# Antibody replacements against an MJ1316 domain

The target is the MJ1316 RNA cyclic group end recognition domain-containing protein from Methanomicrobiales.

Target sequence: MRTSQALLLRYRHDPSFEFSRVLVTYVDRGAPGDLSSVGGGEIVRLGPGFFDVLREERAVTVPYHRIRRISYDGVVVWEKE

Starting antibody Fv, numbered sequentially along each chain: VH: QVQLVQSGGGLVKPGGSLRLSCAASGFNFSRYRMSWIRQAPGKGLEWVSDISFDGSRTEYADFVKGRLTISRDNVKNSMYLHMNSLRVEDTAVYYCARQDFSLDVWGQGTLVTVSA VL: EIVMTQSPGTLSLSPGETATLSCRASQMEDDPMLAWYQQRRGQAPRLLIYGTSGRYTDTPDRFRGSGSGTDFILTISRLEPEDFAVYYCQYETRDSITFGQGTKLEIK

Structure prediction before any mutation:
Amino acid sequence: MRTSQALLLRYRHDPSFEFSRVLVTYVDRGAPGDLSSVGGGEIVRLGPGFFDVLREERAVTVPYHRIRRISYDGVVVWEKE
Amino acid sequence: QVQLVQSGGGLVKPGGSLRLSCAASGFNFSRYRMSWIRQAPGKGLEWVSDISFDGSRTEYADFVKGRLTISRDNVKNSMYLHMNSLRVEDTAVYYCARQDFSLDVWGQGTLVTVSA
Amino acid sequence: EIVMTQSPGTLSLSPGETATLSCRASQMEDDPMLAWYQQRRGQAPRLLIYGTSGRYTDTPDRFRGSGSGTDFILTISRLEPEDFAVYYCQYETRDSITFGQGTKLEIK
Repeated sequence: MRTSQALLLRYRHDPSFEFSRVLVTYVDRGAPGDLSSVGGGEIVRLGPGFFDVLREERAVTVPYHRIRRISYDGVVVWEKE
Repeated sequence: QVQLVQSGGGLVKPGGSLRLSCAASGFNFSRYRMSWIRQAPGKGLEWVSDISFDGSRTEYADFVKGRLTISRDNVKNSMYLHMNSLRVEDTAVYYCARQDFSLDVWGQGTLVTVSA
Repeated sequence: EIVMTQSPGTLSLSPGETATLSCRASQMEDDPMLAWYQQRRGQAPRLLIYGTSGRYTDTPDRFRGSGSGTDFILTISRLEPEDFAVYYCQYETRDSITFGQGTKLEIK
């Protein structure tokens, strides 16, 4: 299991964390700067190899390998080199 | 507090139909993927079907395609399994479950008996 | 078409001992999602382990999940009477869920 996936799983299920305080920045071709960000409140599934985000009233599937940064409560906790 | 309550089981003859219901409370039902799992008497767990949080995607095990239909009503916080053309081998306890990575909340189970 | 094979089928142990339950997937998937469930007699299953090794809420720390690739293990240390139950592993792919056939952990 890759580190970014493991962090999201931990933030979702460990009761010491509030998943709504998570922010995930990922590669999104066509977006400004080819990046998009999503809060924990918009993540509707953490699946095998991917997560689903609510975007403009529809679910969009994003592979974990597209994640560039994860922050918690405004603090970067993981970043792709 | 978080709870799934099931209803709608019973005894039917082969070829018959039933609708199973699963009512959710204590959480935001419309944000969660939901599943049906069954367990024949004395046997193991067998996945039946999934439905996405908004109902736009459904998946079925190969053995049930064409006979069973999953649906949800996010206004009523309920999920359903519409069962048609039932066979004796469909006899099982049927569980509904919430998916949050894994099946983290389960209903109490509903018995479906298909017998001539 | 992933098949999950659990071993042993039945494991007979005494309270205080350590149980080791195995689960093997027939194929390797990228970033697999493996879970373990406990089912006590007459009850619905309950989630113990998510993501191969994460303990779900209220899972005692004597339950430990591990594994990689196609081979996964649930270890239960210091067995208590309530731990004697049937255990299922569960593997998820993009469009399906598969359970192992179960391991019955029974009191010797």

All structures and effects on binding described here come from computation, not experiment.

## Trial 1

What is the verdict on heavy-chain Gln99→Leu with light-chain Met33→Asn?

Favourable: predicted binding improves. Position 99 gives up a faint contact with target Arg45. The smaller Asn33 leaves target Gly47 and Pro48 and brushes Gln5. Nearby, light-chain Asp31 gains a backbone hydrogen bond to target Gln5 and contact with Tyr64, which may explain the gain. This variant becomes the parent.

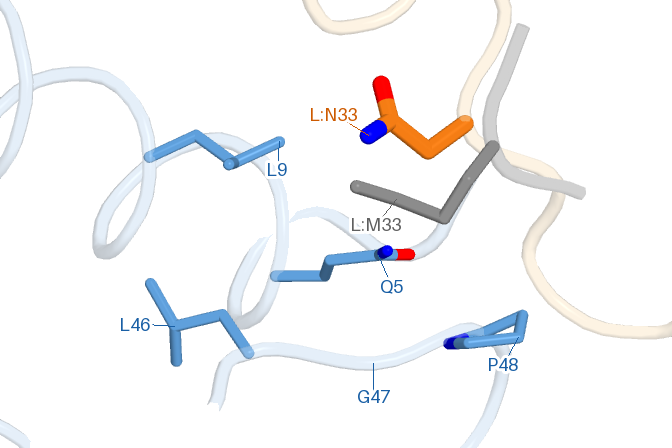
Light-chain Met33→Asn near target Gln5, Gly47 and Pro48, with the old side chain gray, the new orange and target residues blue. Here and below, any dashes link polar atoms that lie close in one sampled model; the text counts only contacts that most of the models share.

## Trial 2

Is heavy-chain Phe101→Met with light-chain Glu92→Thr better, worse or a tie?

Far worse in the prediction, with no reliable binding arrangement. In the parent, Phe101 rests against target Leu9 and Leu46, while Glu92 forms a salt bridge with target Arg45. Threonine cannot supply that charge, a plausible cost. The parent stays.

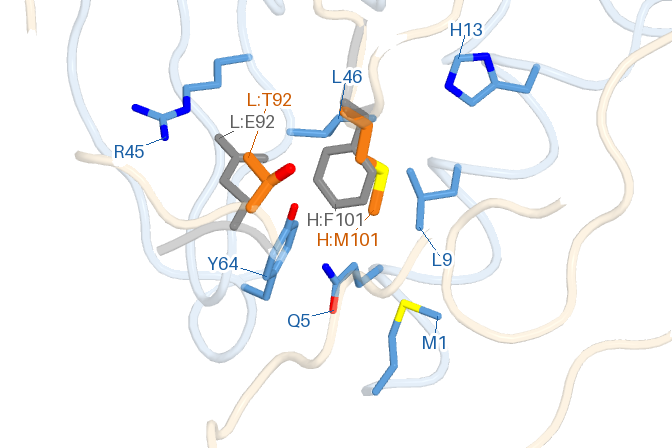
Heavy-chain Phe101→Met and light-chain Glu92→Thr, overlaid on the parent's pose near target Leu9, Arg45 and Leu46.

## Trial 3

What do heavy-chain Phe101→Ser and light-chain Pro32→Tyr do to predicted affinity?

They raise it greatly. Ser101 trades hydrophobic contact for a hydrogen bond to the target's Leu46 backbone. Where proline had no steady contact, Tyr32 hydrogen-bonds to the target's Met1 backbone and, through its own backbone, to Gln5. These bonds apparently outweigh losses that include light-chain Asp31's recent gains. Both replacements enter the parent.

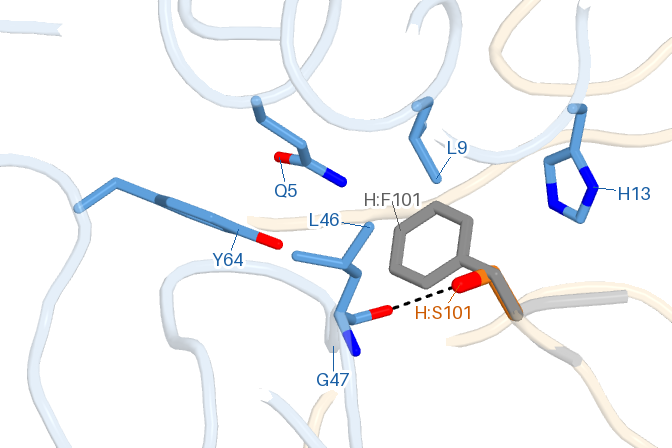
Heavy-chain Phe101→Ser near target Leu9 and Leu46.

## Trial 4

What is the verdict on heavy-chain Arg57→Lys with light-chain Thr52→Val?

Favourable: modelled binding improves, though the contacts do not explain why. Position 57 has no lasting target contact either way, and position 52 only grazes target Met1. Both replacements are carried forward.

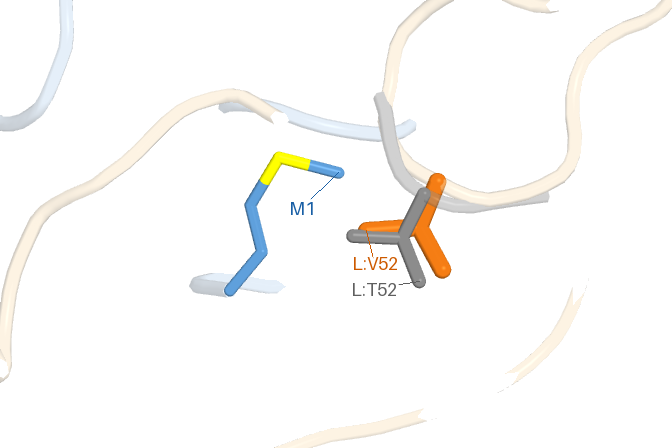
Light-chain Thr52→Val near target Met1.

## Trial 5

Better, worse or tied: heavy-chain Asp100→Tyr with light-chain Tyr32→Met?

Far worse, as computed. Tyr100 spreads across target Ile43 through Leu46 and makes new hydrogen bonds, but forfeits the salt bridge to Arg12. Met32 loses the bonds to target Met1 and Gln5. The broader contact apparently cannot repay these polar losses, and the parent stays.

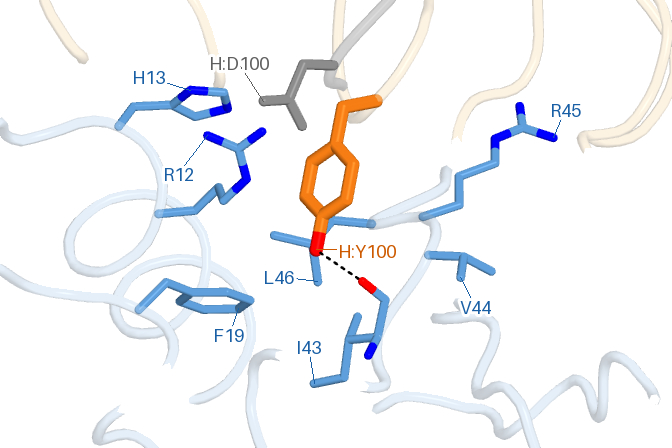
Heavy-chain Asp100→Tyr near target Arg12, His13 and Ile43 through Leu46.

## Trial 6

How do heavy-chain Arg31→Gln and Tyr32→Trp affect predicted affinity?

They reduce it sharply. The shorter Gln31 loses arginine's hydrogen bond to the target's Gly41 backbone. Trp32, lacking a hydroxyl, loses the bond to target Arg12. Heavy-chain Asp100 and Ser101 also lose their original hydrogen bonds, suggesting a wider disturbance. Neither replacement is kept.

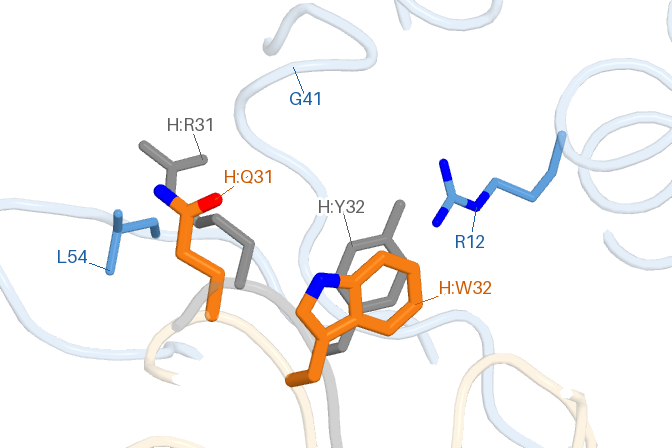
Heavy-chain Arg31→Gln and Tyr32→Trp near target Arg12 and Gly41.

## Trial 7

What is the verdict on heavy-chain Ser101→Thr with light-chain Thr93→Trp?

Unfavourable, with much weaker predicted binding. Thr101 keeps the bond to target Leu46 and adds contact with Leu9, while position 93 still only skims target Pro48. Elsewhere, heavy-chain Asp100 loses packing against target Arg12, and light-chain Tyr56 against His13. Added bulk may unsettle the fit. The parent stays.

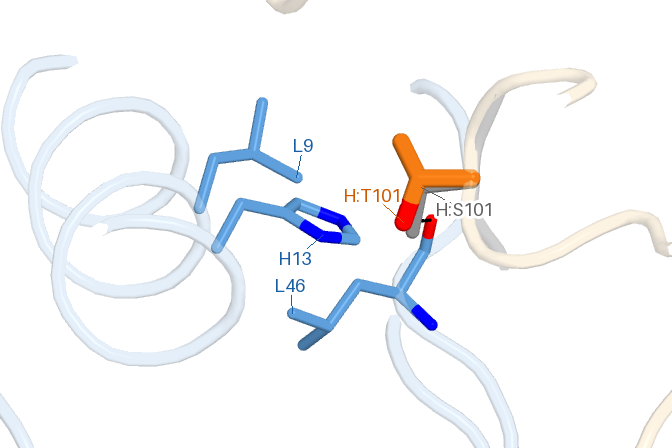
Heavy-chain Ser101→Thr near target Leu9, His13 and Leu46.

## Trial 8

Is light-chain Tyr32→Ile with Arg94→Lys better, worse or a tie?

Far worse in the model. Lys94 keeps contact with target Phe50 and adds a backbone hydrogen bond to Arg45. Ile32 loses both of tyrosine's hydrogen bonds and scarcely reaches target Met1, which seems the likelier cost. The parent stays.

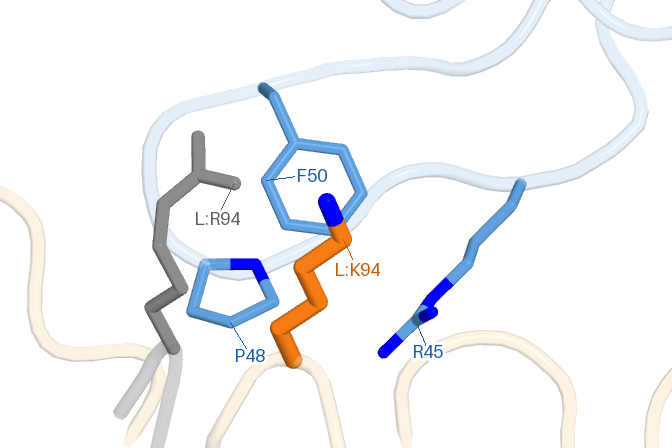
Light-chain Arg94→Lys near target Arg45 and Phe50.

## Trial 9

What do light-chain Tyr32→Ser and Val52→Asp do to predicted affinity?

They reduce it. Ser32 has a hydroxyl but probably lacks the reach, and the bonds to target Met1 and Gln5 disappear. Asp52, like valine, only brushes target Met1. Light-chain Asp31 also loses a salt bridge with target Arg2. Both replacements are dropped.

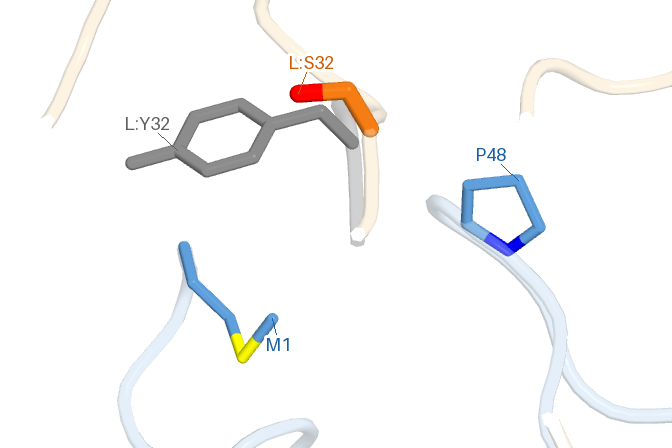
Light-chain Tyr32→Ser near target Met1 and Pro48.

## Trial 10

What is the verdict on light-chain Tyr32→Val with Arg94→Val?

Unfavourable: computed binding falls steeply. Val94 behaves like the earlier lysine, touching target Phe50 and bonding through its backbone to Arg45. Val32 loses the bonds to target Met1 and Gln5, again pointing toward tyrosine's importance. The parent stays.

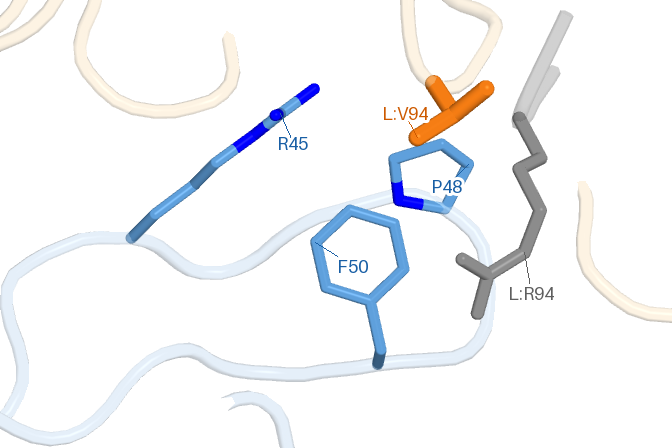
Light-chain Arg94→Val near target Arg45 and Phe50.

## Trial 11

Better, worse or tied: light-chain Tyr32→Lys with Tyr50→Glu?

Far worse, with no dependable complex predicted. In the parent, framework residue Tyr50 lies against target Leu9, Arg10 and His13, and Tyr32 holds the target's amino terminus. Flexible, charged side chains may be poor substitutes for these rings. Neither replacement is kept.

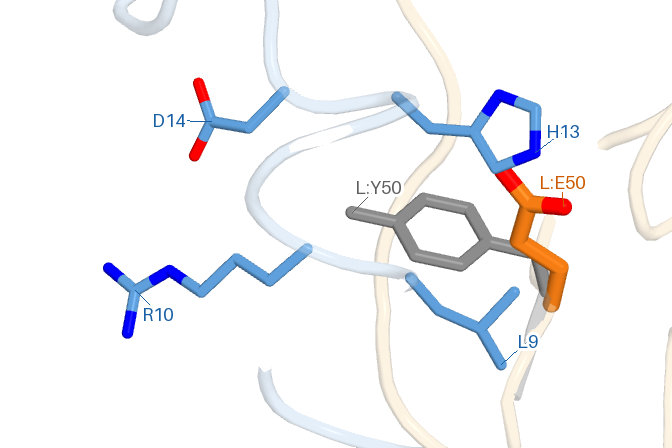
Light-chain Tyr50→Glu, overlaid on the parent's pose near target Leu9, Arg10 and His13.

## Trial 12

How do heavy-chain Asp104→Ile and light-chain Tyr50→Phe affect predicted affinity?

They lower it. Phe50 preserves tyrosine's contacts, and Ile104 presses on target His13, which aspartate only grazed. However, heavy-chain Ser101 switches its bond from target Leu46 to His13, heavy-chain Asp100 loses its bond to His13, and light-chain Asp31 loses its salt bridge. This rearrangement may be the cost. The parent stays.

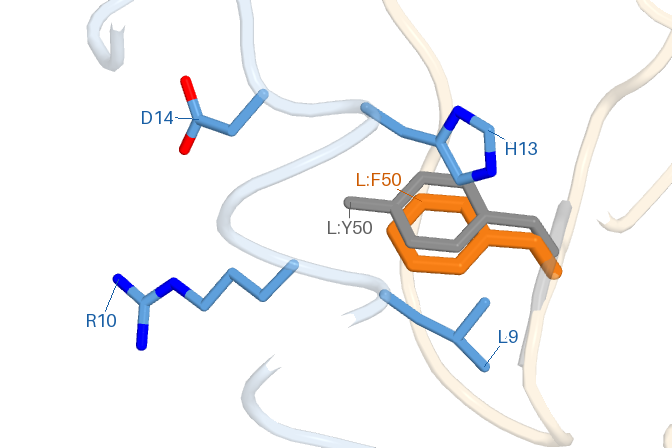
Light-chain Tyr50→Phe near target Leu9, Arg10 and His13.

## Trial 13

What is the verdict on light-chain Tyr32→Leu with Tyr56→Val?

Unfavourable, with much weaker modelled binding. Leu32 loses the bonds to target Met1 and Gln5, and the smaller Val56 loses contact with target His13. Heavy-chain Tyr32 also lets go of target Arg12. New backbone bonds to target Arg45 apparently cannot compensate. The parent stays.

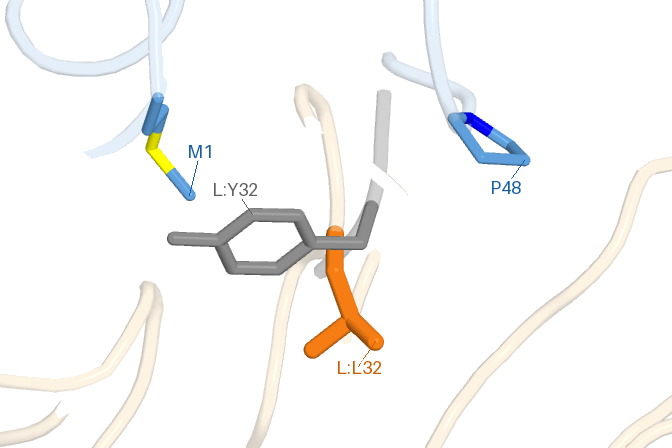
Light-chain Tyr32→Leu near target Met1 and Pro48.

## Trial 14

Is light-chain Tyr50→Trp with Arg94→Tyr better, worse or a tie?

Far worse, and the predicted placement is unreliable. Tryptophan may be too large for Tyr50's seat on the target helix, or tyrosine may not suit Arg94's place beside target Phe50. The pair cannot separate these possibilities, and both replacements are dropped.

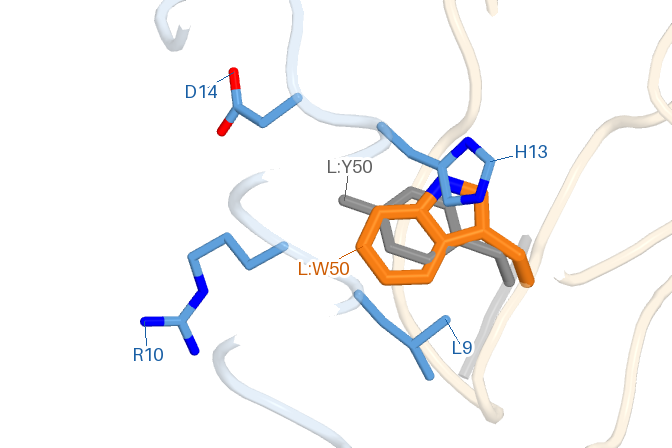
Light-chain Tyr50→Trp near target Leu9, Arg10 and His13.

## Trial 15

What do heavy-chain Arg33→Gln and light-chain Tyr50→Thr do to predicted affinity?

They reduce it greatly, leaving no trustworthy model of the complex. Glutamine removes a positive charge close to target Arg45, but Arg33 also provided packing there. Threonine is probably too small to cover target Leu9, Arg10 and His13. The parent stays.

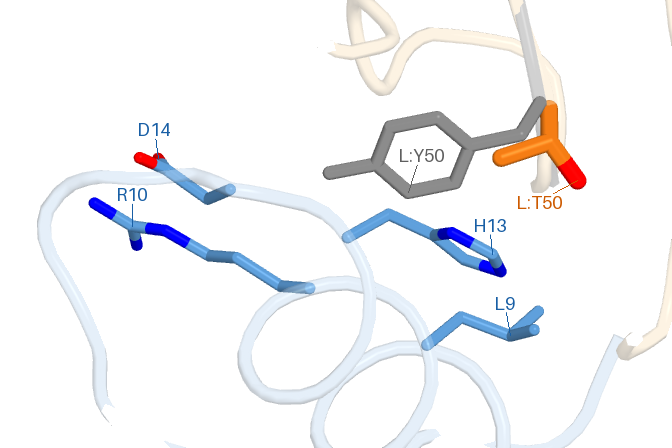
Light-chain Tyr50→Thr near target Leu9, Arg10 and His13.

## Trial 16

What is the verdict on heavy-chain Asp100→Asn with light-chain Gly51→His?

Unfavourable: predicted binding is far weaker, with no clear docking position. Asparagine keeps aspartate's shape but lacks the charge that pairs with target Arg12. Histidine may also crowd target Met1 and Leu9, which glycine just touches. Neither replacement is kept.

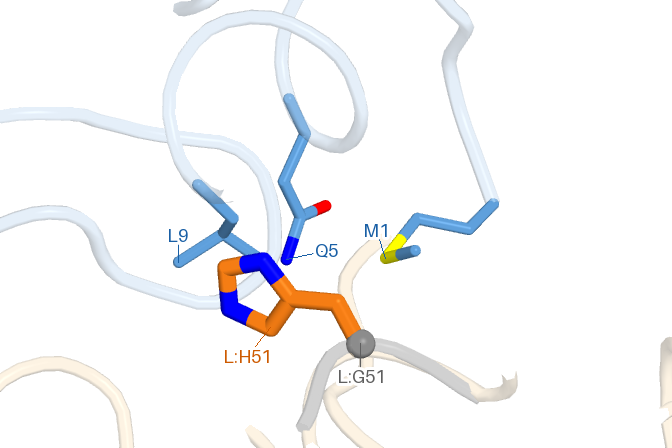
Light-chain Gly51→His, overlaid on the parent's pose near target Met1, Gln5 and Leu9.

## Trial 17

Better, worse or tied: heavy-chain Phe53→Thr with light-chain Arg94→Lys?

Far worse in the prediction, and the antibody shifts. Thr53 leaves target Val44 and grazes Gly30, while Lys94 leaves target Phe50 for a backbone bond to Arg29. Lys94 stayed in place in trial 8, so losing the ring at 53 may drive the shift. The parent stays.

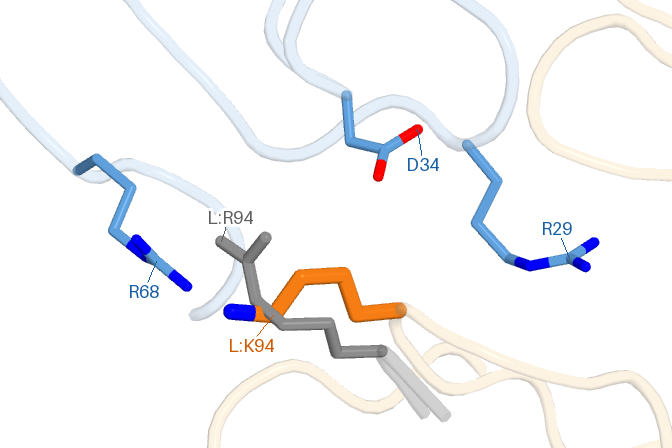
Light-chain Arg94→Lys near target Arg29, Asp34 and Arg68, with the parent overlaid on the variant's pose.

## Trial 18

How do heavy-chain Phe53→Trp and light-chain Asn33→Thr affect predicted affinity?

They reduce it sharply. Trp53 contacts target Leu54 instead of Val44, Thr33 keeps asparagine's faint contacts, and light-chain Tyr56 loses target His13. These modest changes do not fully explain so large a drop. The parent stays.

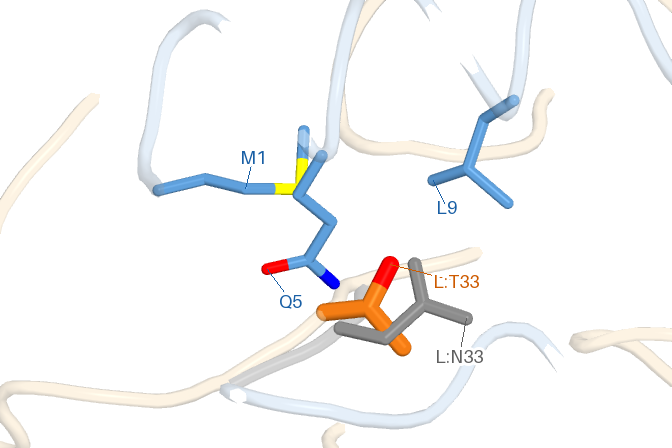
Light-chain Asn33→Thr near target Met1, Gln5 and Leu9.

## What the predictions favor

The best design comes from trial 4. It carries heavy-chain Arg57→Lys, Gln99→Leu and Phe101→Ser, and light-chain Pro32→Tyr, Met33→Asn and Thr52→Val. Its interface is confidently modelled, and its predicted binding is far better than the start's.

Final sequence: VH: QVQLVQSGGGLVKPGGSLRLSCAASGFNFSRYRMSWIRQAPGKGLEWVSDISFDGSKTEYADFVKGRLTISRDNVKNSMYLHMNSLRVEDTAVYYCARLDSSLDVWGQGTLVTVSA VL: EIVMTQSPGTLSLSPGETATLSCRASQMEDDYNLAWYQQRRGQAPRLLIYGVSGRYTDTPDRFRGSGSGTDFILTISRLEPEDFAVYYCQYETRDSITFGQGTKLEIK

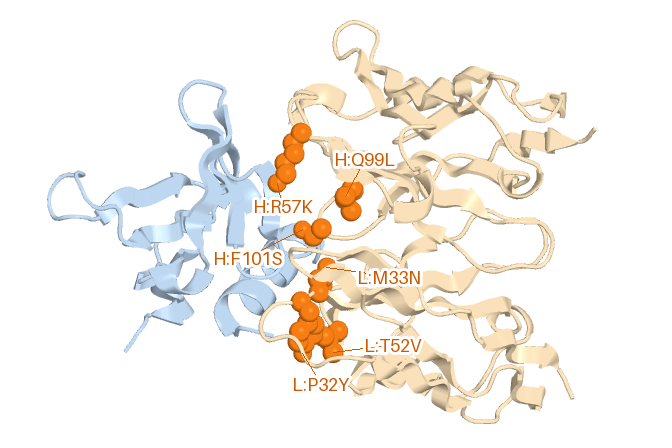
The final complex, with the target pale blue, the antibody pale orange and side chains that differ from the start as orange spheres.

Because replacements always come in pairs, each preference is an inference. The predictions favor acidic side chains facing the target's arginines: heavy-chain Asp100 at Arg12, light-chain Glu92 at Arg45 and light-chain Asp31 at Arg2.

They also favor hydrogen-bond donors that reach the target's backbone: a long heavy-chain Arg31 at Gly41, a small heavy-chain Ser101 at Leu46 and light-chain Tyr32 at Met1. Heavy-chain Tyr32 adds a bond to target Arg12.

Packing comes from medium-sized rings, with light-chain Tyr50 and Tyr56 on the target helix around His13 and heavy-chain Phe53 on target Val44. Light-chain Arg94 covers target Phe50.

The predictions argue against removing those acidic charges, replacing light-chain Tyr32, shrinking or enlarging the rings, and trading established polar bonds for broader contact.